The target is a HigA family addiction module antidote protein from Verrucomicrobiota.

Target sequence: MRGKKEKLLPLVTPGEILREEFLVPLGITPYRIAKDIHVSATAIRQILAGTRAISPDMALRLGAYLGTTAKFWLNLQSHHDLRKLEREASTRPDITPYAERPKTA

Starting binder sequence: QSRFEPFFRIILDILSDGNEENKEQQKELAIETLEVLLKRAKGKLAPKIEKYLKEFLKALKEPDIPFDHEKFLSQFKGIYHEYEEILKQ

Computed backbone of the complex, before any changes:
């Protein structure tokens, strides 16, 4: 109801959590974590920039390396993606549920 | 340097989602994120804030209690406000 009048806070990306709450405080470079978890440094940099989603495979690697569950990273990513699209809901097509559609005659 | 602010912001956003289809995922993610925050922030948050977060986490984890997101959102906003006030000092 008041969403357009109130300033929306920027969504926190999984990359922001990874950078600000893990890599920076622990002194871990993107190069070092990429090497240690056997992925490309490009993949890590893209996640940090918010241009690459955390895949299930990446979530397992990050969880093992950083001492979290894999679900933590996957759920953060899913939540971020959903919230971002919900903020853009006016640009999405209306979809009629199958159960409400006319039956073929 | 606003330590742990991204954690507070994302927990606030999770609890602000009023979509009933997301209810169980919201609860699970809020619990997971609070657990990560408390682990990362051990000894680094004001003791009163750490106590409030632990009490909040305990309440979220109580079995068989329906997830009342409005109640938890209101409680968490209070904790976040207190955290912000302490940072200004």
């Amino acid at each position: 109801m008041r969403g357009k009048k109130e300033k929306l806070l920027p969504l926190v990306t999984p990359g922001e959590i990874l950078r600000e709450e893990f890599l920076v405080p622990l002194g871990i470079t993107p190069y070092r974590i990429a090497k240690d978890i056997h992925v490309s440094a490009t993949a890590i940099r893209q996640i940090l920039a918010g241009t690459r989603a955390i895949s299930p495979d990446m979530a397992l690697r990050l969880g093992a390396y950083l001492g979290t569950t894999a679900k933590f990273w996957l759920n953060l990513q899913s939540h971020h993606d959903l919230r971002k699209l919900e903020r853009e809901a006016s640009t999405r097509p209306d979809i009629t549920p199958y159960a409400e559609r006319p039956k073929t005659a | 340097q606003s330590r742990f602010e991204p954690f507070f912001r994302i927990i606030l956003d999770i609890l602000s989602d009023g979509n009933e289809e997301n209810k169980e995922q919201q609860k699970e993610l809020a619990i997971e994120t609070l657990e990560v925050l408390l682990k990362r922030a051990k000894g680094k948050l004001a003791p009163k804030i750490e106590k409030y977060l632990k009490e909040f986490l305990k309440a979220l984890k109580e079995p068989d209690i329906p997830f009342d997101h409005e109640k938890f959102l209101s409680q968490f906003k209070g904790i976040y406000h207190e955290y912000e006030e302490i940072l200004k000092q």

All structures here, and all judgments of whether a mutation strengthens, weakens or preserves binding, are computed rather than measured.

## Variant 1: T33Y

If T33Y is applied to the starting binder, binding is predicted to go down. T33, in helix 2, rests against the target's F72. The larger tyrosine also reaches the target's N75 and L76 and hydrogen-bonds to the backbone of F72 and L76. However, the binder's F7 shifts from the target's I17 to F72, and its L29 leaves L76. The ring may gain its contacts at its neighbours' expense. The starting binder remains the working design.

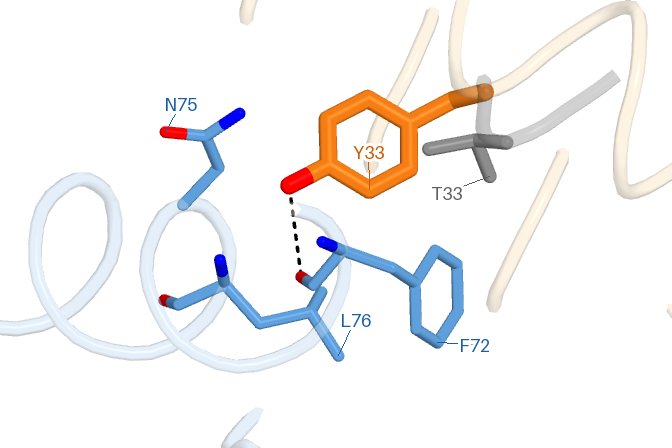
T33Y beside the target's F72, N75 and L76, with the old side chain in gray, the new one in orange and target residues in blue. Dashes in these pictures mark polar contacts in a single prediction; the discussion ignores those that don't recur across predictions.

## Variant 2: L15F/G18K

Should the binder carry L15F/G18K, its affinity is expected to rise. Neither position 15, in helix 1, nor position 18, in the following loop, touches the target steadily before or after. Elsewhere, the binder's D17 gains a salt bridge with the target's R83, its N22 a hydrogen bond to E86, and its V36 a contact with T68, while its T33 leaves F72. Any effect is probably indirect, and neither mutation can be credited alone. Both enter the working design.

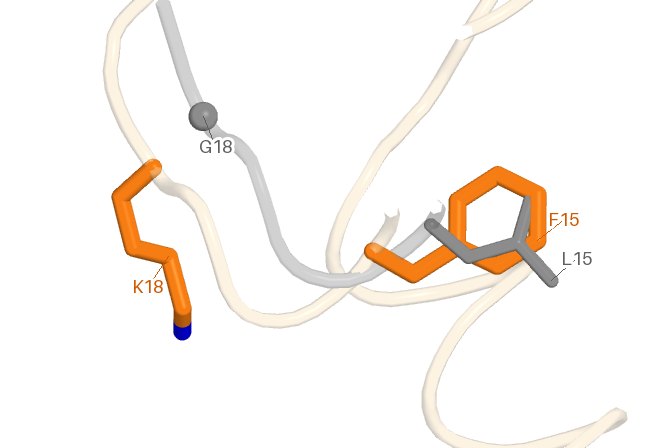
L15F/G18K, with no target residue close enough to be drawn.

## Variant 3: R9V/L29Y

By the model's reckoning, R9V/L29Y binds more weakly than the working design. In helix 1, R9 lies against the target's V12 and forms a salt bridge with E16; valine keeps only the V12 contact. In helix 2, L29 meets the target's N75, L76 and H79, but tyrosine misses L76. The binder's F7 again trades the target's I17 for F72. Either the lost charge pair or the bulky ring could be responsible, and neither mutation is kept.

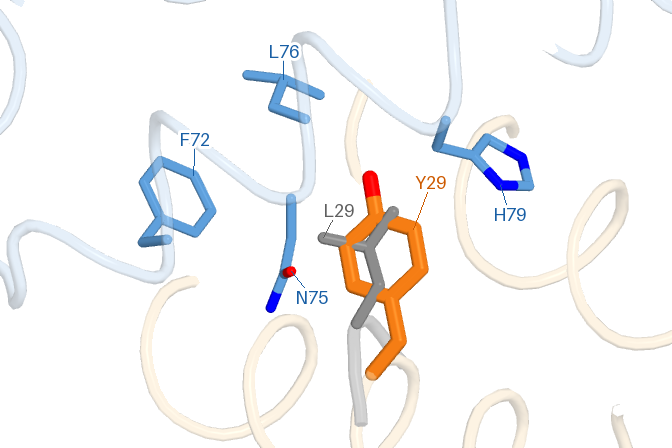
L29Y with the target's F72, N75, L76 and H79.

## Variant 4: R9F/N19K

R9F/N19K seems not to matter for predicted binding. Phenylalanine at position 9 gives up the salt bridge to the target's E16 but covers P10 as well as V12. In the binder's loop, lysine loses the hydrogen bond that N19 makes to the target's E86. The salt bridge is evidently not indispensable, perhaps because a broad nonpolar contact can compensate. The working design is unchanged.

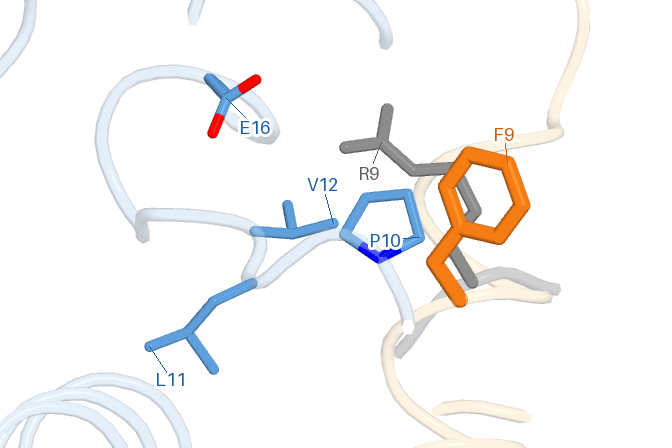
R9F with the target's P10, L11, V12 and E16.

## Variant 5: I10L/E32Q

With I10L/E32Q, binding is predicted to go up. Leucine at position 10, in helix 1, retains isoleucine's contacts with the target's V12 and L76 but not I17. In helix 2, glutamine keeps E32's hydrogen bond to the target's N75 and its contact with F72, while leaving K71. The binder's L29 now reaches the target's F72, and its V36 moves from T68 to F22. These conservative changes may seat the helices better on the hydrophobic surface, although their contributions cannot be separated. Both are carried forward.

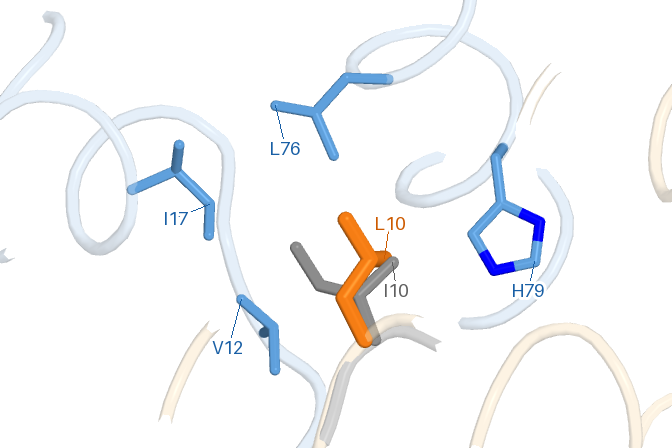
I10L with the target's V12, I17, L76 and H79.

## Variant 6: Q1H/R9D

A binder carrying Q1H/R9D is expected to lose affinity. Position 1, at the binder's tip, makes no lasting contact as either residue. Aspartate at position 9 only grazes the target's V12, giving up arginine's salt bridge to E16 and hydrogen bond to the P10 backbone. Unlike phenylalanine, it offers little nonpolar surface in return, and its charge may be repelled by E16. The variant is set aside.

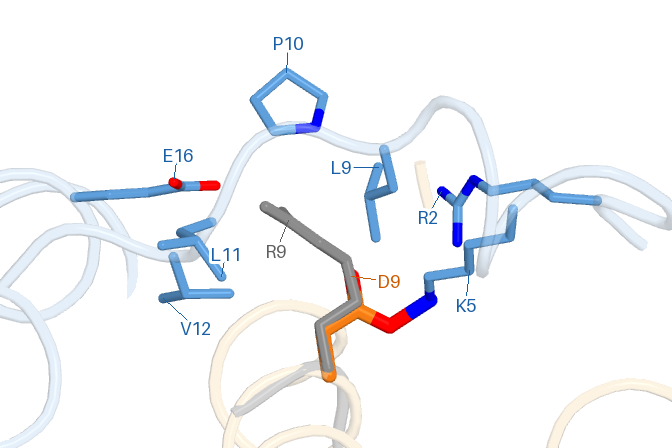
R9D with target residues including P10, L11, V12 and E16.

## Variant 7: Q1E/D13S

The model rates Q1E/D13S a weaker binder than the working design. Position 1 again stays clear of the target. D13, in helix 1, hydrogen-bonds to the target's H79 and pairs with R83, whereas serine merely brushes these residues and L11. The binder's R9 also loses its bond to the target's P10 backbone. The likely cost is that serine removes polar interactions without replacing them. Neither mutation is retained.

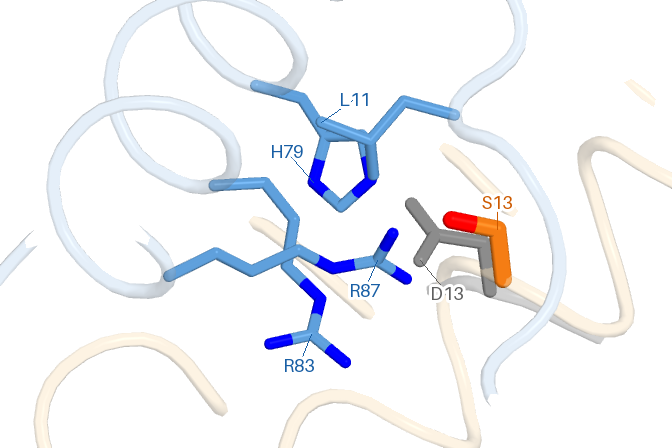
D13S with the target's L11, H79, R83 and R87.

## Variant 8: L10R/Q32K

L10R/Q32K seems to hurt predicted binding severely. The model cannot place this variant on the target with confidence, so its contacts are unknown. In the working design, L10 sits against the target's V12 and L76, and Q32 touches F72 and bonds to N75. Arginine would bring a charge onto a hydrophobic patch, and lysine would lie near the target's positive K71. Either could be disruptive, and both are discarded.

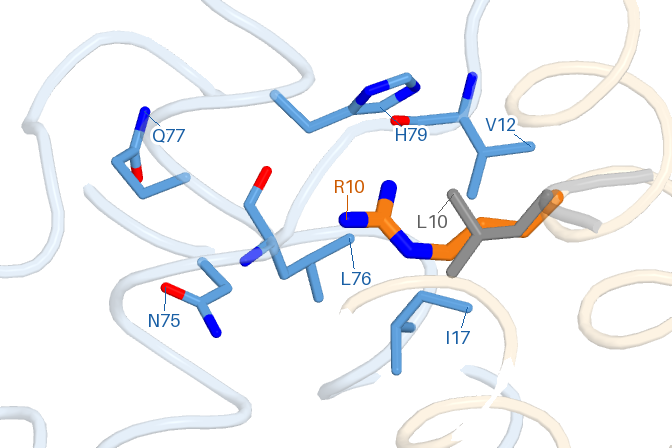
L10R, overlaid on the earlier design's pose, with target residues including V12, I17, L76 and H79.

## Variant 9: D13V

If D13V is introduced, binding is predicted to improve. Valine gives up aspartate's bonds to the target's H79 and R83 and settles against L9 instead. The binder's L12 joins it there, and its R9 gains a hydrogen bond to the target's L11 backbone. As the only mutation, D13V takes the credit. Unlike serine, valine appears to replace the polar interactions with something more useful, a hydrophobic hold on the target's loop. It joins the working design.

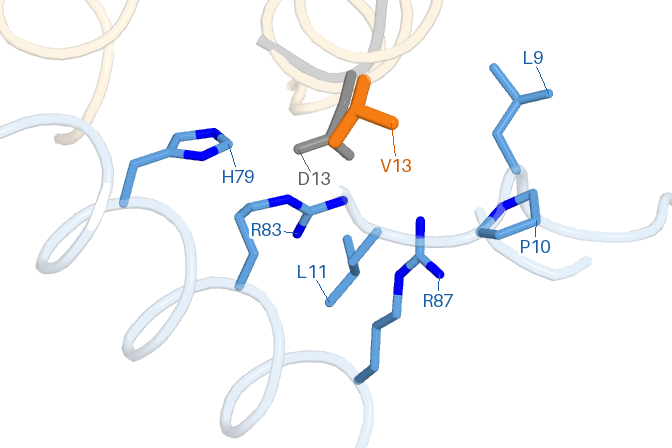
D13V with target residues including L9, L11, H79 and R83.

## Variant 10: F4G/V36I

Should the binder carry F4G/V36I, its computed affinity falls. F4, in the opening loop, has only a glancing contact with the target's E21, and glycine has no steady one. In helix 2, isoleucine keeps V36's contacts with the target's F22 and F72 and adds T68, but the binder's K39 loses its hydrogen bond to the target's G67 backbone. The extra bulk may displace this part of the helix, though the pair leaves the cause uncertain. Neither mutation is kept.

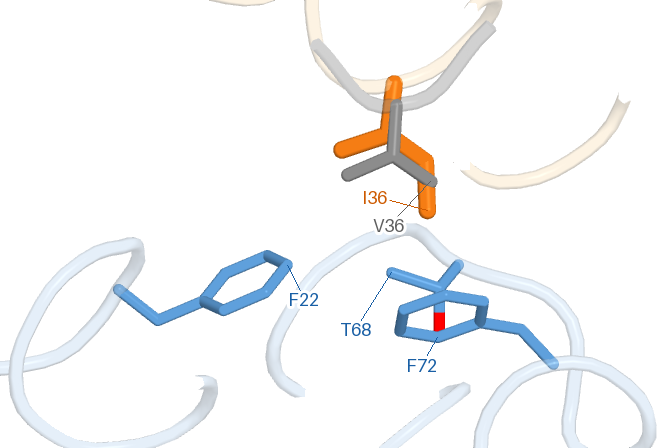
V36I with the target's F22, T68 and F72.

## Variant 11: E5R/P6L

By the model's estimate, E5R/P6L binds about as well as the working design. At the start of helix 1, arginine removes E5's negative charge from beside the target's E16. Leucine keeps proline's contacts with the target's E16, E20 and E21, and both new residues form backbone hydrogen bonds to E21. Meanwhile, the binder's R9 loses its hold on the target's P10, L11 and V12. Gains and losses plausibly cancel, and the working design stands.

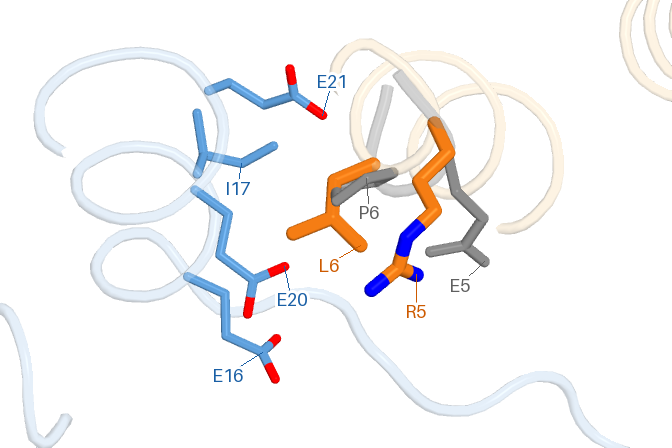
E5R/P6L with the target's E16, I17, E20 and E21.

## Variant 12: F7H/L29K

F7H/L29K appears to damage predicted binding greatly, and no reliable bound structure emerges. In the working design, F7 in helix 1 lies on the target's I17 and E21, while L29 spans F72, N75, L76 and H79. Both mutations make hydrophobic contact residues more polar, which probably suits these surfaces poorly, but the blame cannot be divided. The variant is dropped.

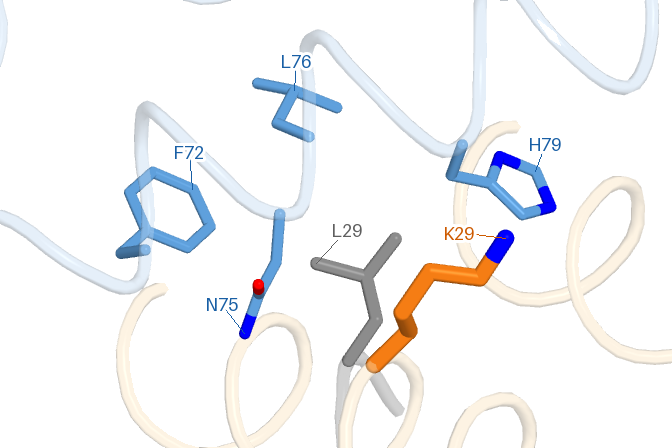
L29K, overlaid on the earlier design's pose, with the target's F72, N75, L76 and H79.

## Variant 13: P6A/N22R

With P6A/N22R, binding is predicted to stay flat. Alanine loses proline's contacts with the target's E16 and E20 but still touches E21 and, having a backbone NH, can hydrogen-bond to it. In helix 2, arginine exchanges N22's hydrogen bond to the target's E86 for a salt bridge and also meets L82. The binder's R9 loses its bonds to the target's P10 and L11 backbone, which may offset these gains. The working design is retained.

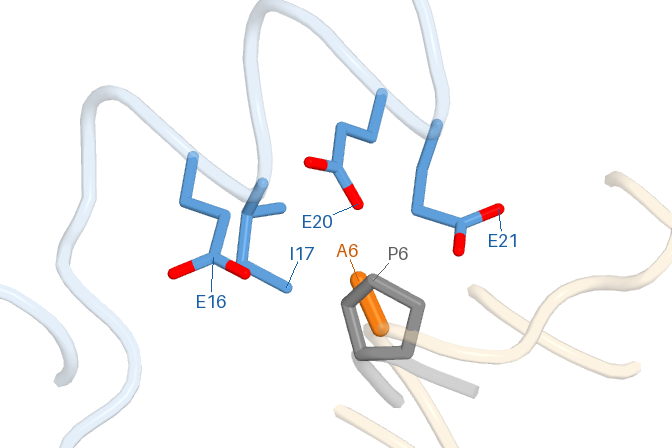
P6A with the target's E16, I17, E20 and E21.

## Variant 14: F4G/P6A

If the binder carries F4G/P6A, its affinity is expected to hold steady. Both new residues form backbone hydrogen bonds to the target's E21, and alanine still touches E20 and E21 but not E16. Once more, the binder's R9 releases the target's P10 and L11 backbone. The tolerance of F4G here points toward V36I as the liability in variant 10, without proving it. Nothing is carried forward.

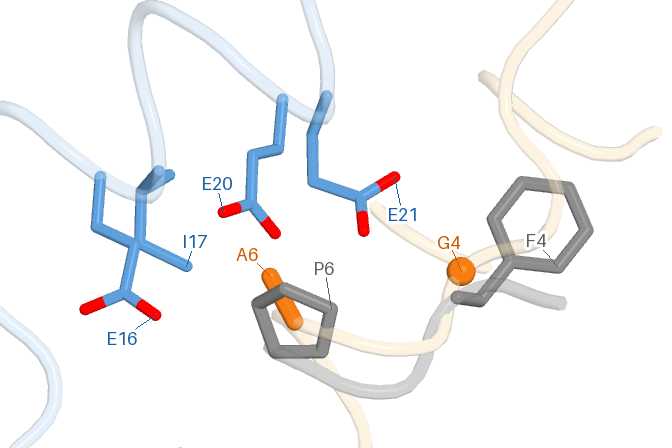
F4G/P6A with the target's E16, I17, E20 and E21.

## Variant 15: P6N/L29Y

In the model, P6N/L29Y is a far weaker binder than the working design. Asparagine replaces much of proline's packing with hydrogen bonds to the target's E20 and E21. Tyrosine at position 29 bonds to the target's L76 backbone but loses F72. The binder's F7 leaves the target's I17 for F22 and F72, echoing variants 1 and 3. This recurrence suggests that a tyrosine in this stretch of helix 2 disturbs the packing, although P6N may add to the loss. Both mutations are rejected.

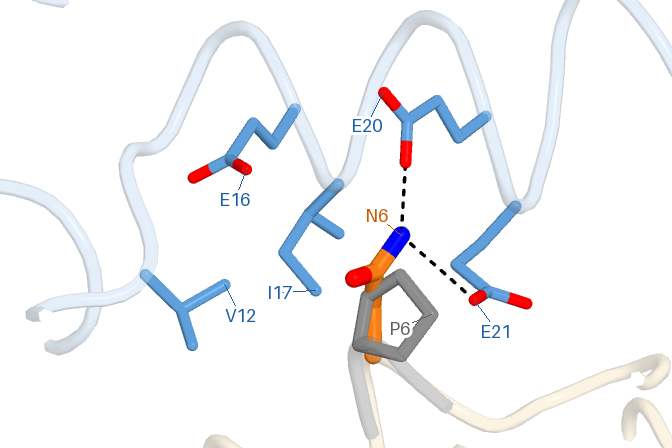
P6N with the target's V12, E16, I17, E20 and E21.

## Variant 16: N22R/A59E

N22R/A59E seems to make no difference to predicted binding. Arginine again touches the target's L82 and pairs with E86, but it also approaches the positive R83, and the binder's I14 leaves the target's H79. Position 59, in helix 3, makes no steady contact before or after. Attraction and repulsion may balance at this mixed-charge edge. The working design stays as it is.

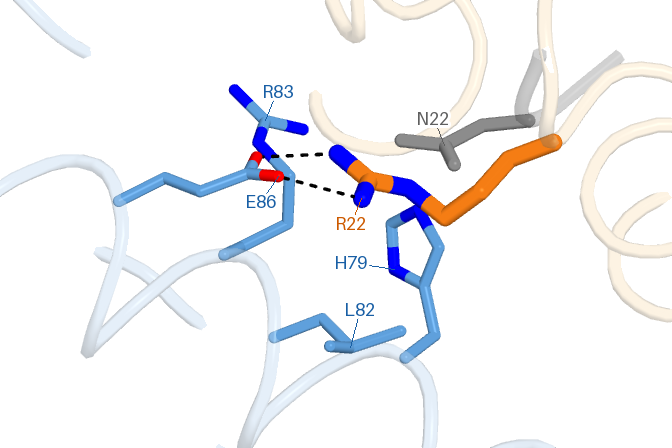
N22R with the target's H79, L82, R83 and E86.

## Variant 17: L12M/E28Q

If L12M/E28Q is applied, binding is expected to remain level. In helix 1, methionine makes only slight contact with the target's L9, where leucine packs. In helix 2, glutamine loses E28's faint contacts with the target's K71 and N75. These interactions appear peripheral, and neither mutation is adopted.

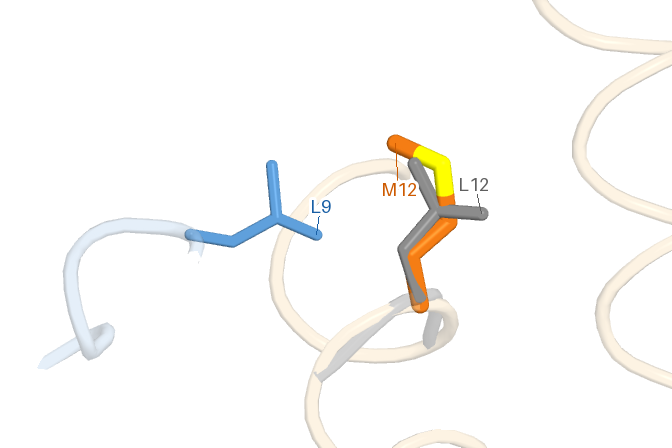
L12M with the target's L9.

## Variant 18: F7N/R40F

Should the binder carry F7N/R40F, its predicted affinity falls sharply. Asparagine hydrogen-bonds to the target's E21 but abandons I17, which F7 covers. In helix 2, R40 bonds to the target's E21 backbone and lies along F22 and L26; phenylalanine keeps only F22. As in variant 12, a polar residue at position 7 accompanies a large loss, though removing arginine could matter as much. The variant is not kept.

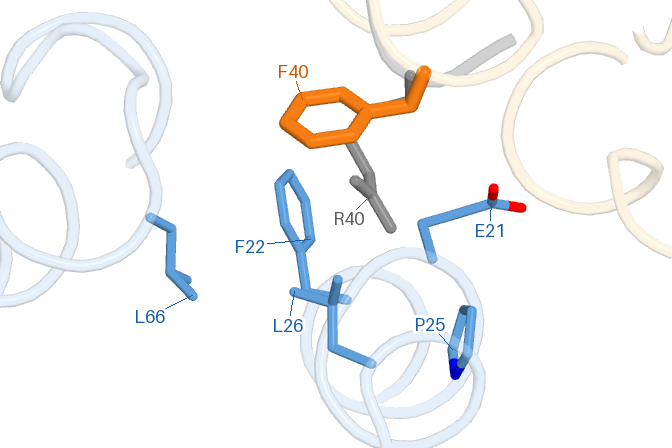
R40F with the target's E21, F22, P25, L26 and L66.

## The final design

The best design overall is variant 9, which carries I10L/D13V/L15F/G18K/E32Q. It is predicted to bind far better than the starting binder, and its interface is modelled with confidence.

Final binder sequence: QSRFEPFFRLILVIFSDKNEENKEQQKELAIQTLEVLLKRAKGKLAPKIEKYLKEFLKALKEPDIPFDHEKFLSQFKGIYHEYEEILKQ

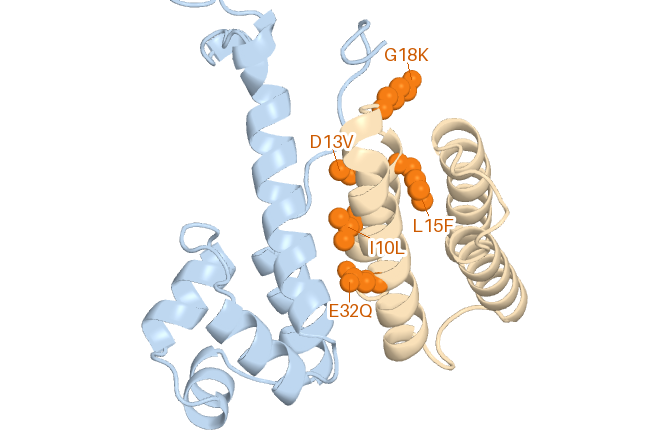
The final complex, with the target in pale blue, the binder in pale orange and side chains that differ from the start as orange spheres.

## What the target wants

The predictions favor a hydrophobic centre shared between the binder's first two helices. Helix 1 places F7 on the target's I17, L10 on V12 and L76, and V13 on L9, the one improvement traceable to a single mutation. Helix 2 places L29 against the target's F72, L76 and H79, and V36 against F22 and F72.

Around this centre, the favored design uses the binder's Q32 to hydrogen-bond to the target's N75, and its K39 and R40 to reach the target's backbone at G67 and E21. Binder position 9 appears to need a large side chain, either arginine to pair with the target's E16 or phenylalanine to cover P10 and V12. Binder positions 4, 5, 12, 22 and 28 seem tolerant, and position 6 accepts leucine or alanine.

The predictions disfavor tyrosine at binder position 33. With less certainty, because the mutations come in pairs, they also disfavor polar or charged residues at 7, 10 and 29, extra bulk at 29 and 36, aspartate at 9, serine at 13 and phenylalanine at 40. On this target, added hydrogen bonds and salt bridges do not by themselves improve predicted binding, and preserving the hydrophobic fit appears to count for more.